Alba is a DNA- and RNA-binding protein from archaea. The site considered here is a mostly helical surface, with a hydrophobic patch bordered by polar and charged side chains.

Target sequence: MGAKKDNNLYIGKRSTHSYVLAAMMVLNEHDTCVIKARGRAISHAVDVAEVLRNRFMKNLKVADIQIGTEVLTGRNGKETNVPFIEITVGKDS

Starting minibinder, 84 residues: MLYVFEIKVGPINLEKFVRVVREEPGVTDVKVIRDDENIVVVTFRYRGKFVAVLFERDAGASVLVAGEEDFRDFVRRLLERARQ

Backbone model:
């Protein structure tokens, strides 16, 4: 079976519409999709979620939003705080 | 493997594309999603697998496709049959 095993979608530098299509594929096989992003990509993740539910999947709801900060340790031992978001979208039942 | 990829084609007649897709053997569950802006998404199943093709009016000669990677040639053939 070649199906995707999890429902995560990690947001990076591809176009918003690329991620919207990827989310539609996840939601074809799962009840929910978790849109995840760090740092500068957070605004993009919100864009993806909003375009997806307002324009392409109008029965889709934001079921959960989690935010936080991840501490990353660099090569020289310096710590950097990187914010993150996890937006869970799902079909209204 | 589920992928999002770009196919470069010439200008596409969308109404013709939808007709080509609906008439293609092995294709089921054709849906057309239009928003108020310059975007149309056509979704369907081919051999039981999900396919989405996104058209953006000002994107020139390219479309975005979500689906199995080995469906690239199949989708290209449908697009070519729908050229303006």

The starting binder lays its β-strands against this surface. Its Phe50, Leu54 and Ala66 cover the target's Leu21, Met24 and Met25, while its Val4 makes a backbone hydrogen bond to target Arg14. All structures and outcomes here are computed predictions, not experimental measurements.

## Variant 1

True or false: I33V+R45I+L64T weakens binding relative to the starting design?

Result: True, predicted binding is far weaker.

Isoleucine cannot make the hydrogen bond that binder Arg45 offers target Asn28. Binder position 64 trades target His17 for Leu21, while Val33 still meets target Phe56. The lost bond may matter, but no replacement is tested alone.

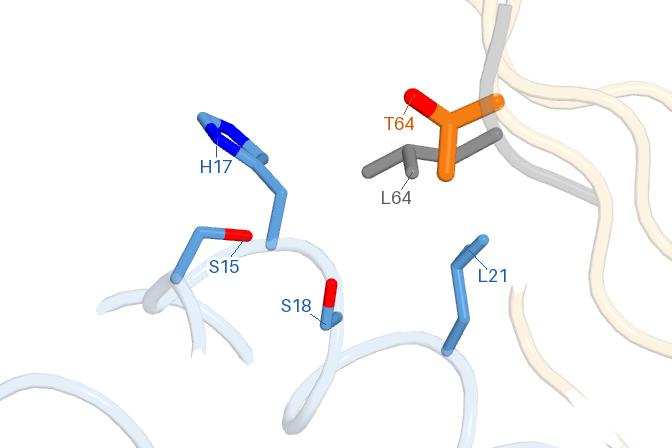
L64T, with the old side chain in gray, the new in orange, and target Ser15, His17, Ser18 and Leu21 in blue. Each close-up shows one of several predicted models, with close polar atoms joined by dashes; the text goes by what most predictions agree on, which may be fewer bonds.

## Variant 2

Is D35L+A52V+A66M affinity-enhancing, affinity-reducing or neutral?

Result: Strongly affinity-reducing, in the prediction.

No reliable bound arrangement emerges. Leucine lacks the charge behind binder Asp35's salt bridge to target Arg55, and methionine may crowd the spot where binder Ala66 meets target Leu21 and Met25. The starting design stays.

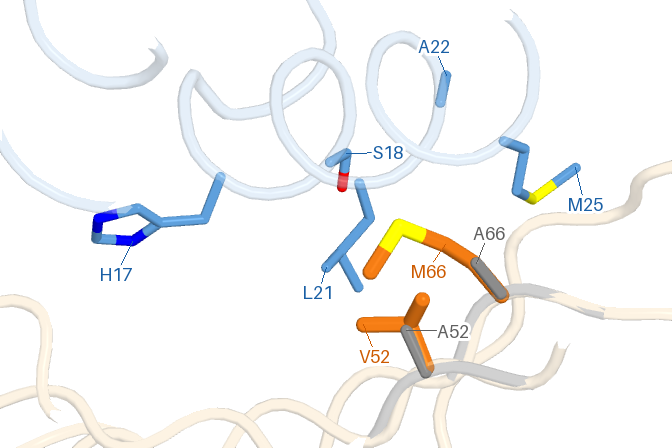
A66M and A52V laid onto the earlier pose, near target Leu21, Ala22 and Met25.

## Variant 3

How does M1W+F50Y+G67A affect recognition of the target?

Result: Predicted recognition improves, and all three replacements carry forward.

Binder Trp1 rests against target Lys4, where methionine has no stable partner. Binder Tyr50 keeps the ring's contacts with target Met24, Met25 and Asn28, and Ala67, like glycine, only grazes that Met25. The new tryptophan contact is a plausible but unproven contributor.

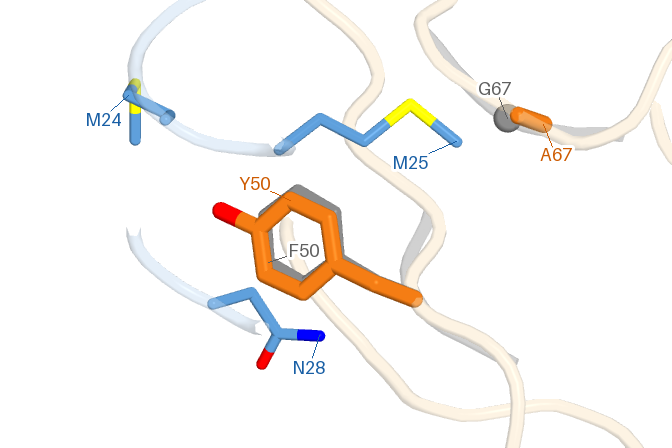
F50Y and G67A with target Met24, Met25 and Asn28.

## Variant 4

Which category fits Y3S+I39V+E56N: affinity-enhancing, affinity-reducing or affinity-neutral?

Result: Affinity-enhancing, as modelled, making this the best design so far.

In the binder's third strand, the smaller Val39 keeps target Phe56 but lets go of His17. Binder positions 3 and 56 remain on the fringe, by target Met25 and His17 respectively. These contacts do not explain the gain.

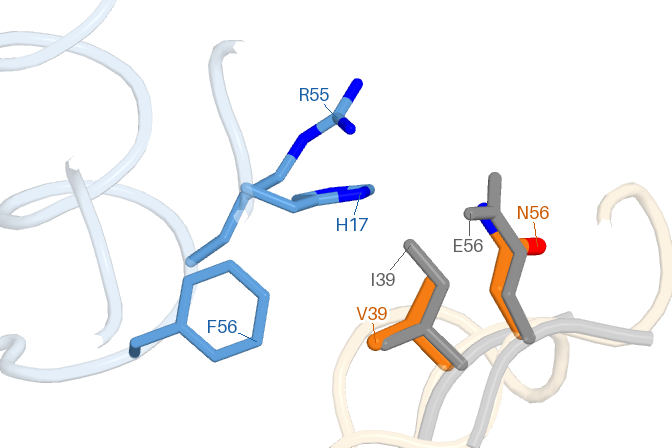
I39V and E56N with target His17, Arg55 and Phe56.

## Variant 5

Which binds more tightly, D35E+Y50L+L54P or the best design so far?

Result: The best design so far, by a wide predicted margin.

The variant cannot be placed with confidence. Proline may distort the binder's fourth strand, where Leu54 meets target His17 and Leu21. Binder position 50 also loses its aromatic ring, while position 35 keeps its charge on a longer side chain.

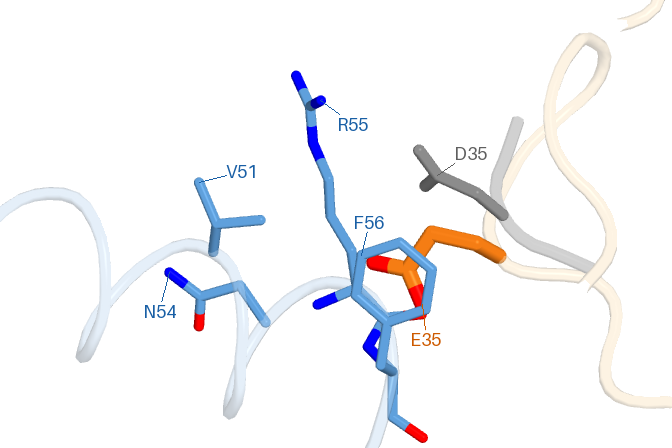
D35E laid onto the earlier pose, near target Arg55 and Phe56.

## Variant 6

Is W1N+N56R+R81E likely to reinforce the interaction?

Result: No, it is predicted to undermine it.

Binder Trp1, which by now lies against target Val26, gives way to an asparagine with no lasting contact, and binder Leu2 leaves target Ala22. Binder positions 56 and 81 make little or no contact either way, so lost packing near the N-terminus may be the cost.

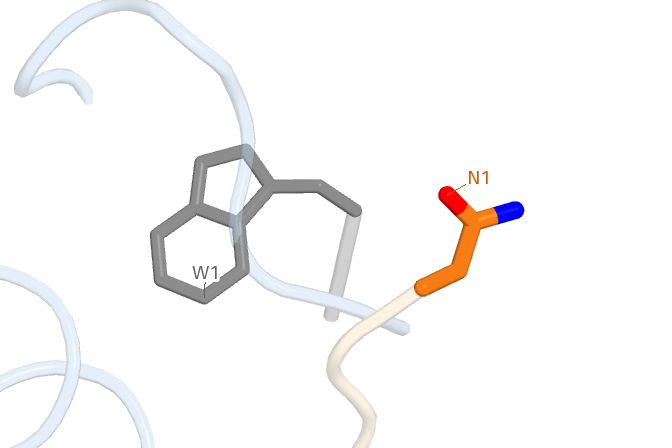
W1N, with the old binder laid onto the new pose and no target residue near enough to draw.

## Variant 7

True or false: D35L+V41A+A67Q binds less well than the best design so far?

Result: True, it is expected to bind far less well.

Binder position 35 exchanges its salt bridge to target Arg55 for packing against His17 and Phe56. The shortened binder Ala41 loses target Phe56, and Gln67 finds no partner. The binder shifts, gaining some contacts but pulling its Val4 away from target Arg14, Ser18 and Ala22.

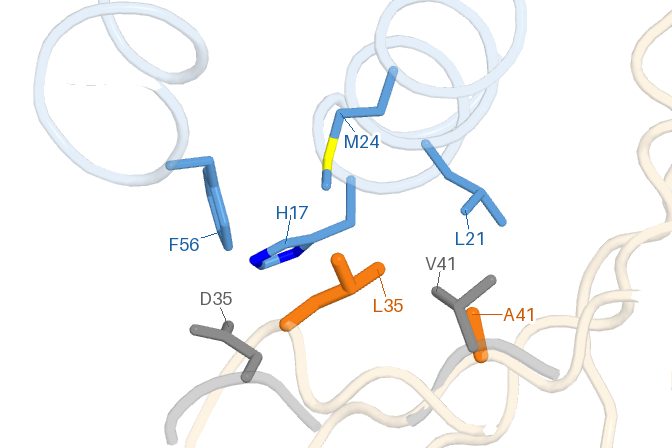
D35L and V41A near target His17, Leu21 and Phe56, with the old binder laid onto the new pose.

## Variant 8

Does L2Y+L64I+A67F enhance affinity, reduce it or leave it alone?

Result: It sharply reduces predicted affinity.

Binder Tyr2 gives up target Arg14 and Tyr19 while reaching Lys4, Met25 and Val26. Binder Ile64 adds target Ser18 and Leu21, and Phe67 stays peripheral. However, binder Tyr50 loses target Met24, and binder Glu68 approaches target Glu29, a repulsion that may help offset the new packing.

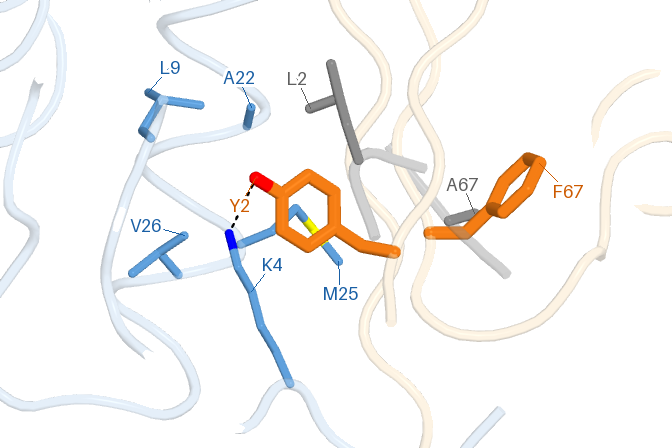
L2Y and A67F near target Lys4, Ala22, Met25 and Val26, with the old binder laid onto the new pose.

## Variant 9

What does I33L+L54N+V65D do to recognition?

Result: Modelled recognition suffers badly.

There is no dependable pose to inspect. Asparagine replaces the binder leucine that covers target His17 and Leu21, and Asp65 puts a charge at a hydrophobic position in the binder's fifth strand. Both are poor strand formers, so the sheet itself may suffer.

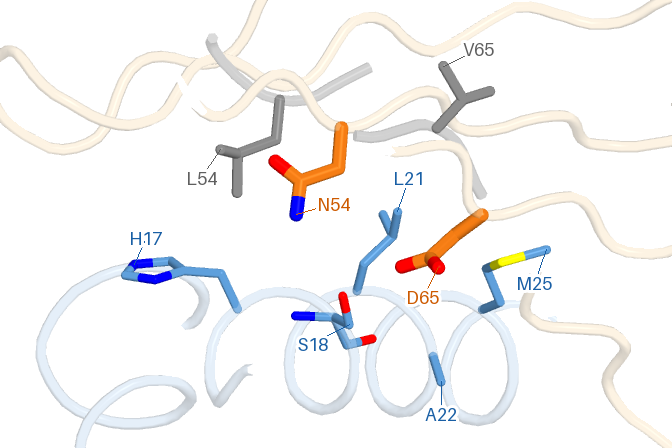
L54N and V65D with target His17, Leu21 and Met25.

## Variant 10

How would you categorise W1N+L64E+A66L: enhancing, reducing or neutral for affinity?

Result: Affinity-reducing, by prediction.

Binder Glu64 gains a salt bridge to target Arg14 and a hydrogen bond to Ser18, and binder Leu66 adds target Met24. Yet binder Asn1 loses target Val26, the pose moves, and binder Val4 loses its backbone bond to Arg14. Attractive new contacts can come at the expense of existing ones.

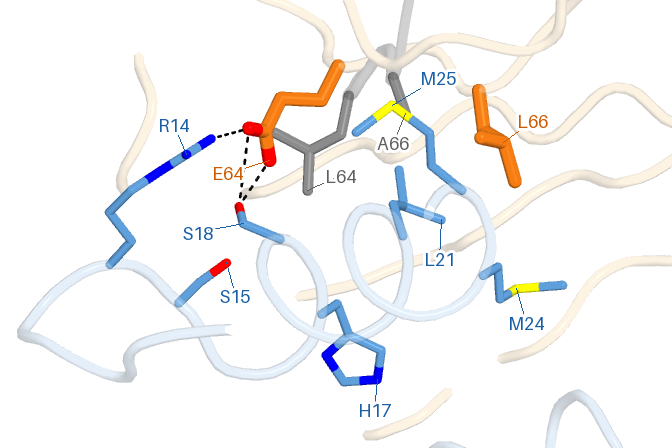
L64E and A66L with target Arg14, Ser18, Leu21, Met24 and Met25.

## Variant 11

Compare D35P+Y50F+L54E with the best design so far: which binds more tightly?

Result: The variant is predicted to, and its replacements carry forward.

Binder Glu54 gives up target Leu21 but hydrogen-bonds to His17, whose ring suits a carboxylate partner, and binder Leu64 picks up Leu21. Binder Pro35 sits against target Arg55 and Phe56, while its neighbour Asp36 takes over the salt bridge. Binder Phe50 returns with the same contacts as tyrosine. Together these changes appear to outweigh some lost packing by binder Ile33, Val39 and Val41.

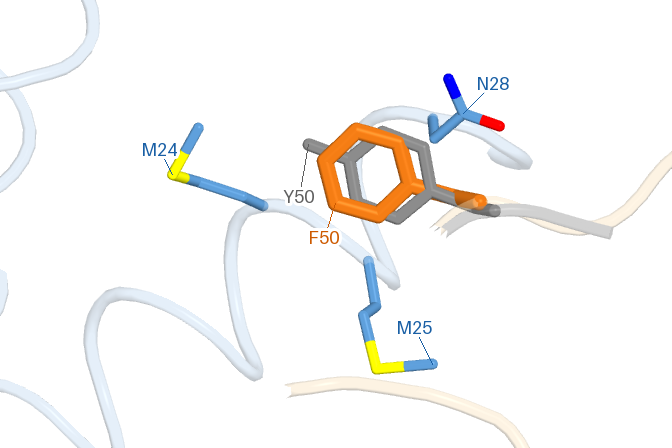
Y50F with target Met24, Met25 and Asn28.

## Variant 12

Would V9L+P35E+E68R strengthen the interaction?

Result: No, the computed interaction is much weaker.

Binder Glu35 keeps proline's partners and adds a salt bridge to target Arg55, while binder Leu9 and Arg68 sit in loops without settled target contacts. The contacts leave this drop unexplained.

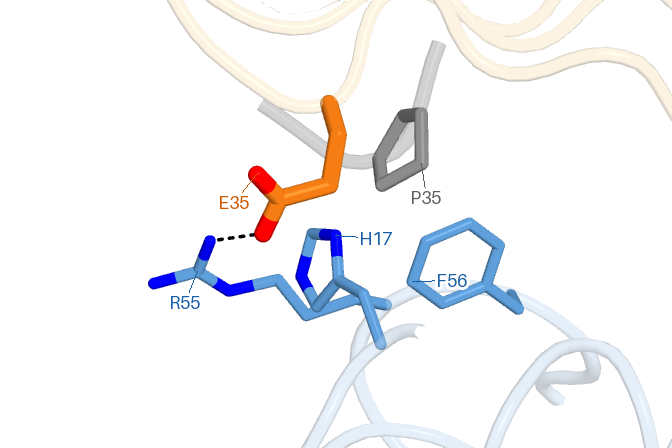
P35E with target His17, Arg55 and Phe56.

## Variant 13

True or false: E54Y+L64M+A66V loosens the binder's hold?

Result: True, the predicted hold is far weaker.

Binder Tyr54 still hydrogen-bonds to target His17, but binder Met64 and Val39 lose that histidine. All three new side chains press on target Leu21, and binder Val4 loses target Arg14 and Ser18. Extra bulk in the centre may lift the binder's first strand away.

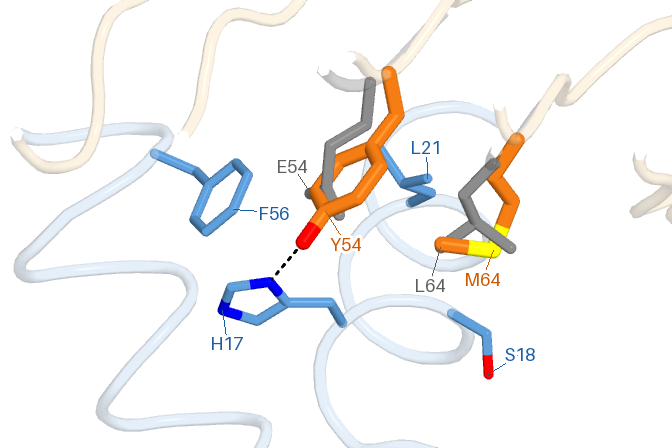
E54Y and L64M with target His17, Ser18 and Leu21.

## Variant 14

Would you class I33P+E54R+L64K as affinity-enhancing, affinity-reducing or neutral?

Result: Heavily affinity-reducing, as computed.

No convincing complex is predicted. Positive charges replace two binder partners of target His17, on a patch near target Arg14, and proline enters the binder's second strand. Repulsion, a disturbed sheet or both could be responsible.

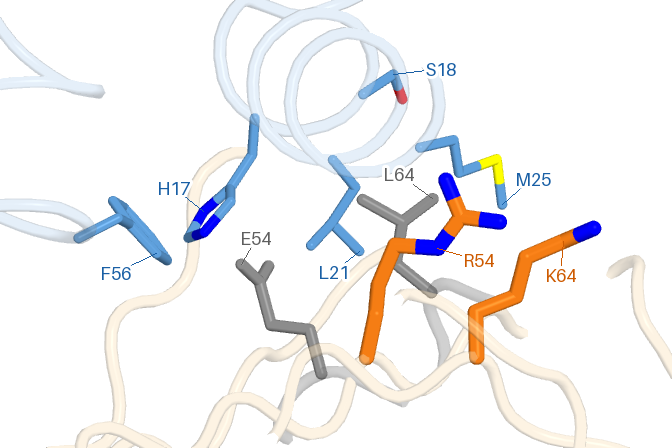
E54R and L64K with target His17, Ser18 and Leu21.

## Variant 15

How well is the target recognised after I33V+P35Y+A67V?

Result: Predicted recognition suffers greatly.

The binder's placement becomes uncertain. Tyrosine may fit poorly where compact binder Pro35 meets target Arg55 and Phe56. Binder Ile33 and Ala67 only skim the target, but their replacements could contribute too.

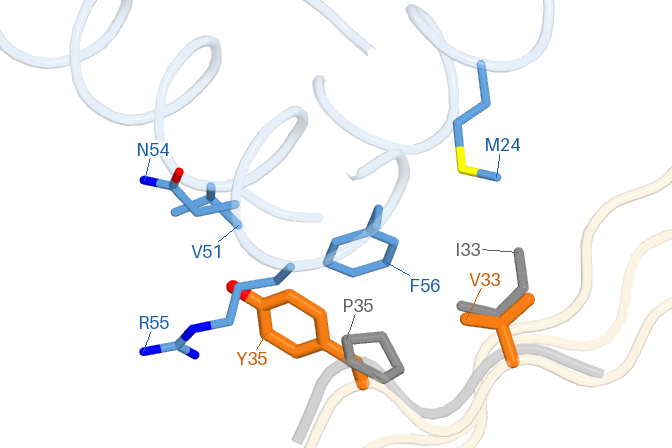
P35Y and I33V laid onto the earlier pose, near target Met24, Arg55 and Phe56.

## Variant 16

Is the interaction likely to be reinforced by W1D+E54L+A66P?

Result: No, it is expected to be severely undermined.

Binder Leu54 regains target Leu21 but cannot hydrogen-bond to His17, while binder Pro66 loses Leu21 and Asp1 only brushes target Arg14. Binder Val4 loses its backbone bond, and Leu64 leaves target His17. Since earlier best designs carry Leu54, proline in the fifth strand is a reasonable suspect.

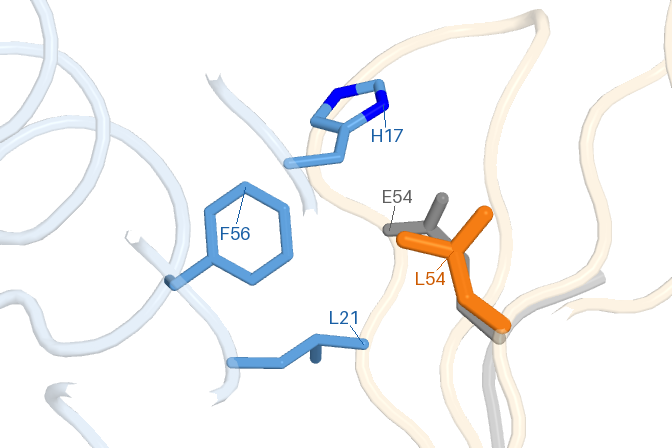
E54L with target His17, Leu21 and Phe56.

## What Alba wants from a binder

Variant 11 is the overall best, with predicted binding far better than the start. It carries M1W+Y3S+D35P+I39V+L54E+E56N+G67A.

Final sequence: WLSVFEIKVGPINLEKFVRVVREEPGVTDVKVIRPDENVVVVTFRYRGKFVAVEFNRDAGASVLVAAEEDFRDFVRRLLERARQ

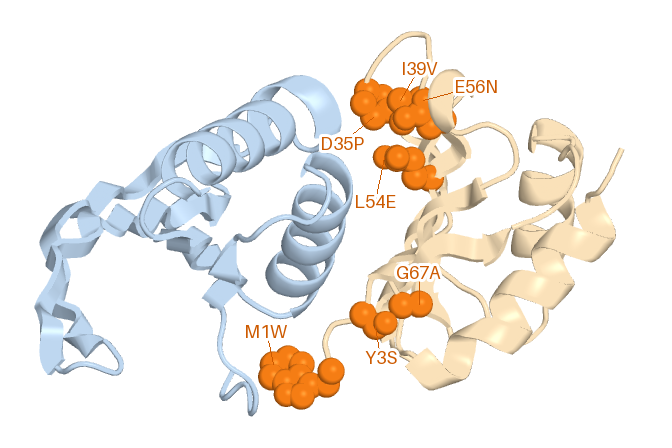
The final complex, with the target pale blue, the binder pale orange and side chains that differ from the start as orange spheres.

The predictions favor a snug hydrophobic centre: an aromatic ring at binder position 50 over target Met24 and Met25, a small binder Ala66 against target Leu21 and Met25, and binder Leu64 across target His17 and Leu21. Binder Val39 and Val41 extend this packing to target His17 and Phe56 respectively.

Around that centre, they favor polar partners: binder Glu54 for target His17, binder Arg45 for target Asn28, and binder Asp36, beside a compact Pro35, for target Arg55. Preserve the backbone bond from binder Val4 to target Arg14, since every variant seen to lose it fares worse.

They argue against proline in the binder's strands, bulk at position 66, replacing Leu64, and positive charges facing target His17. Because replacements always come in groups, these preferences are inferences rather than isolated effects.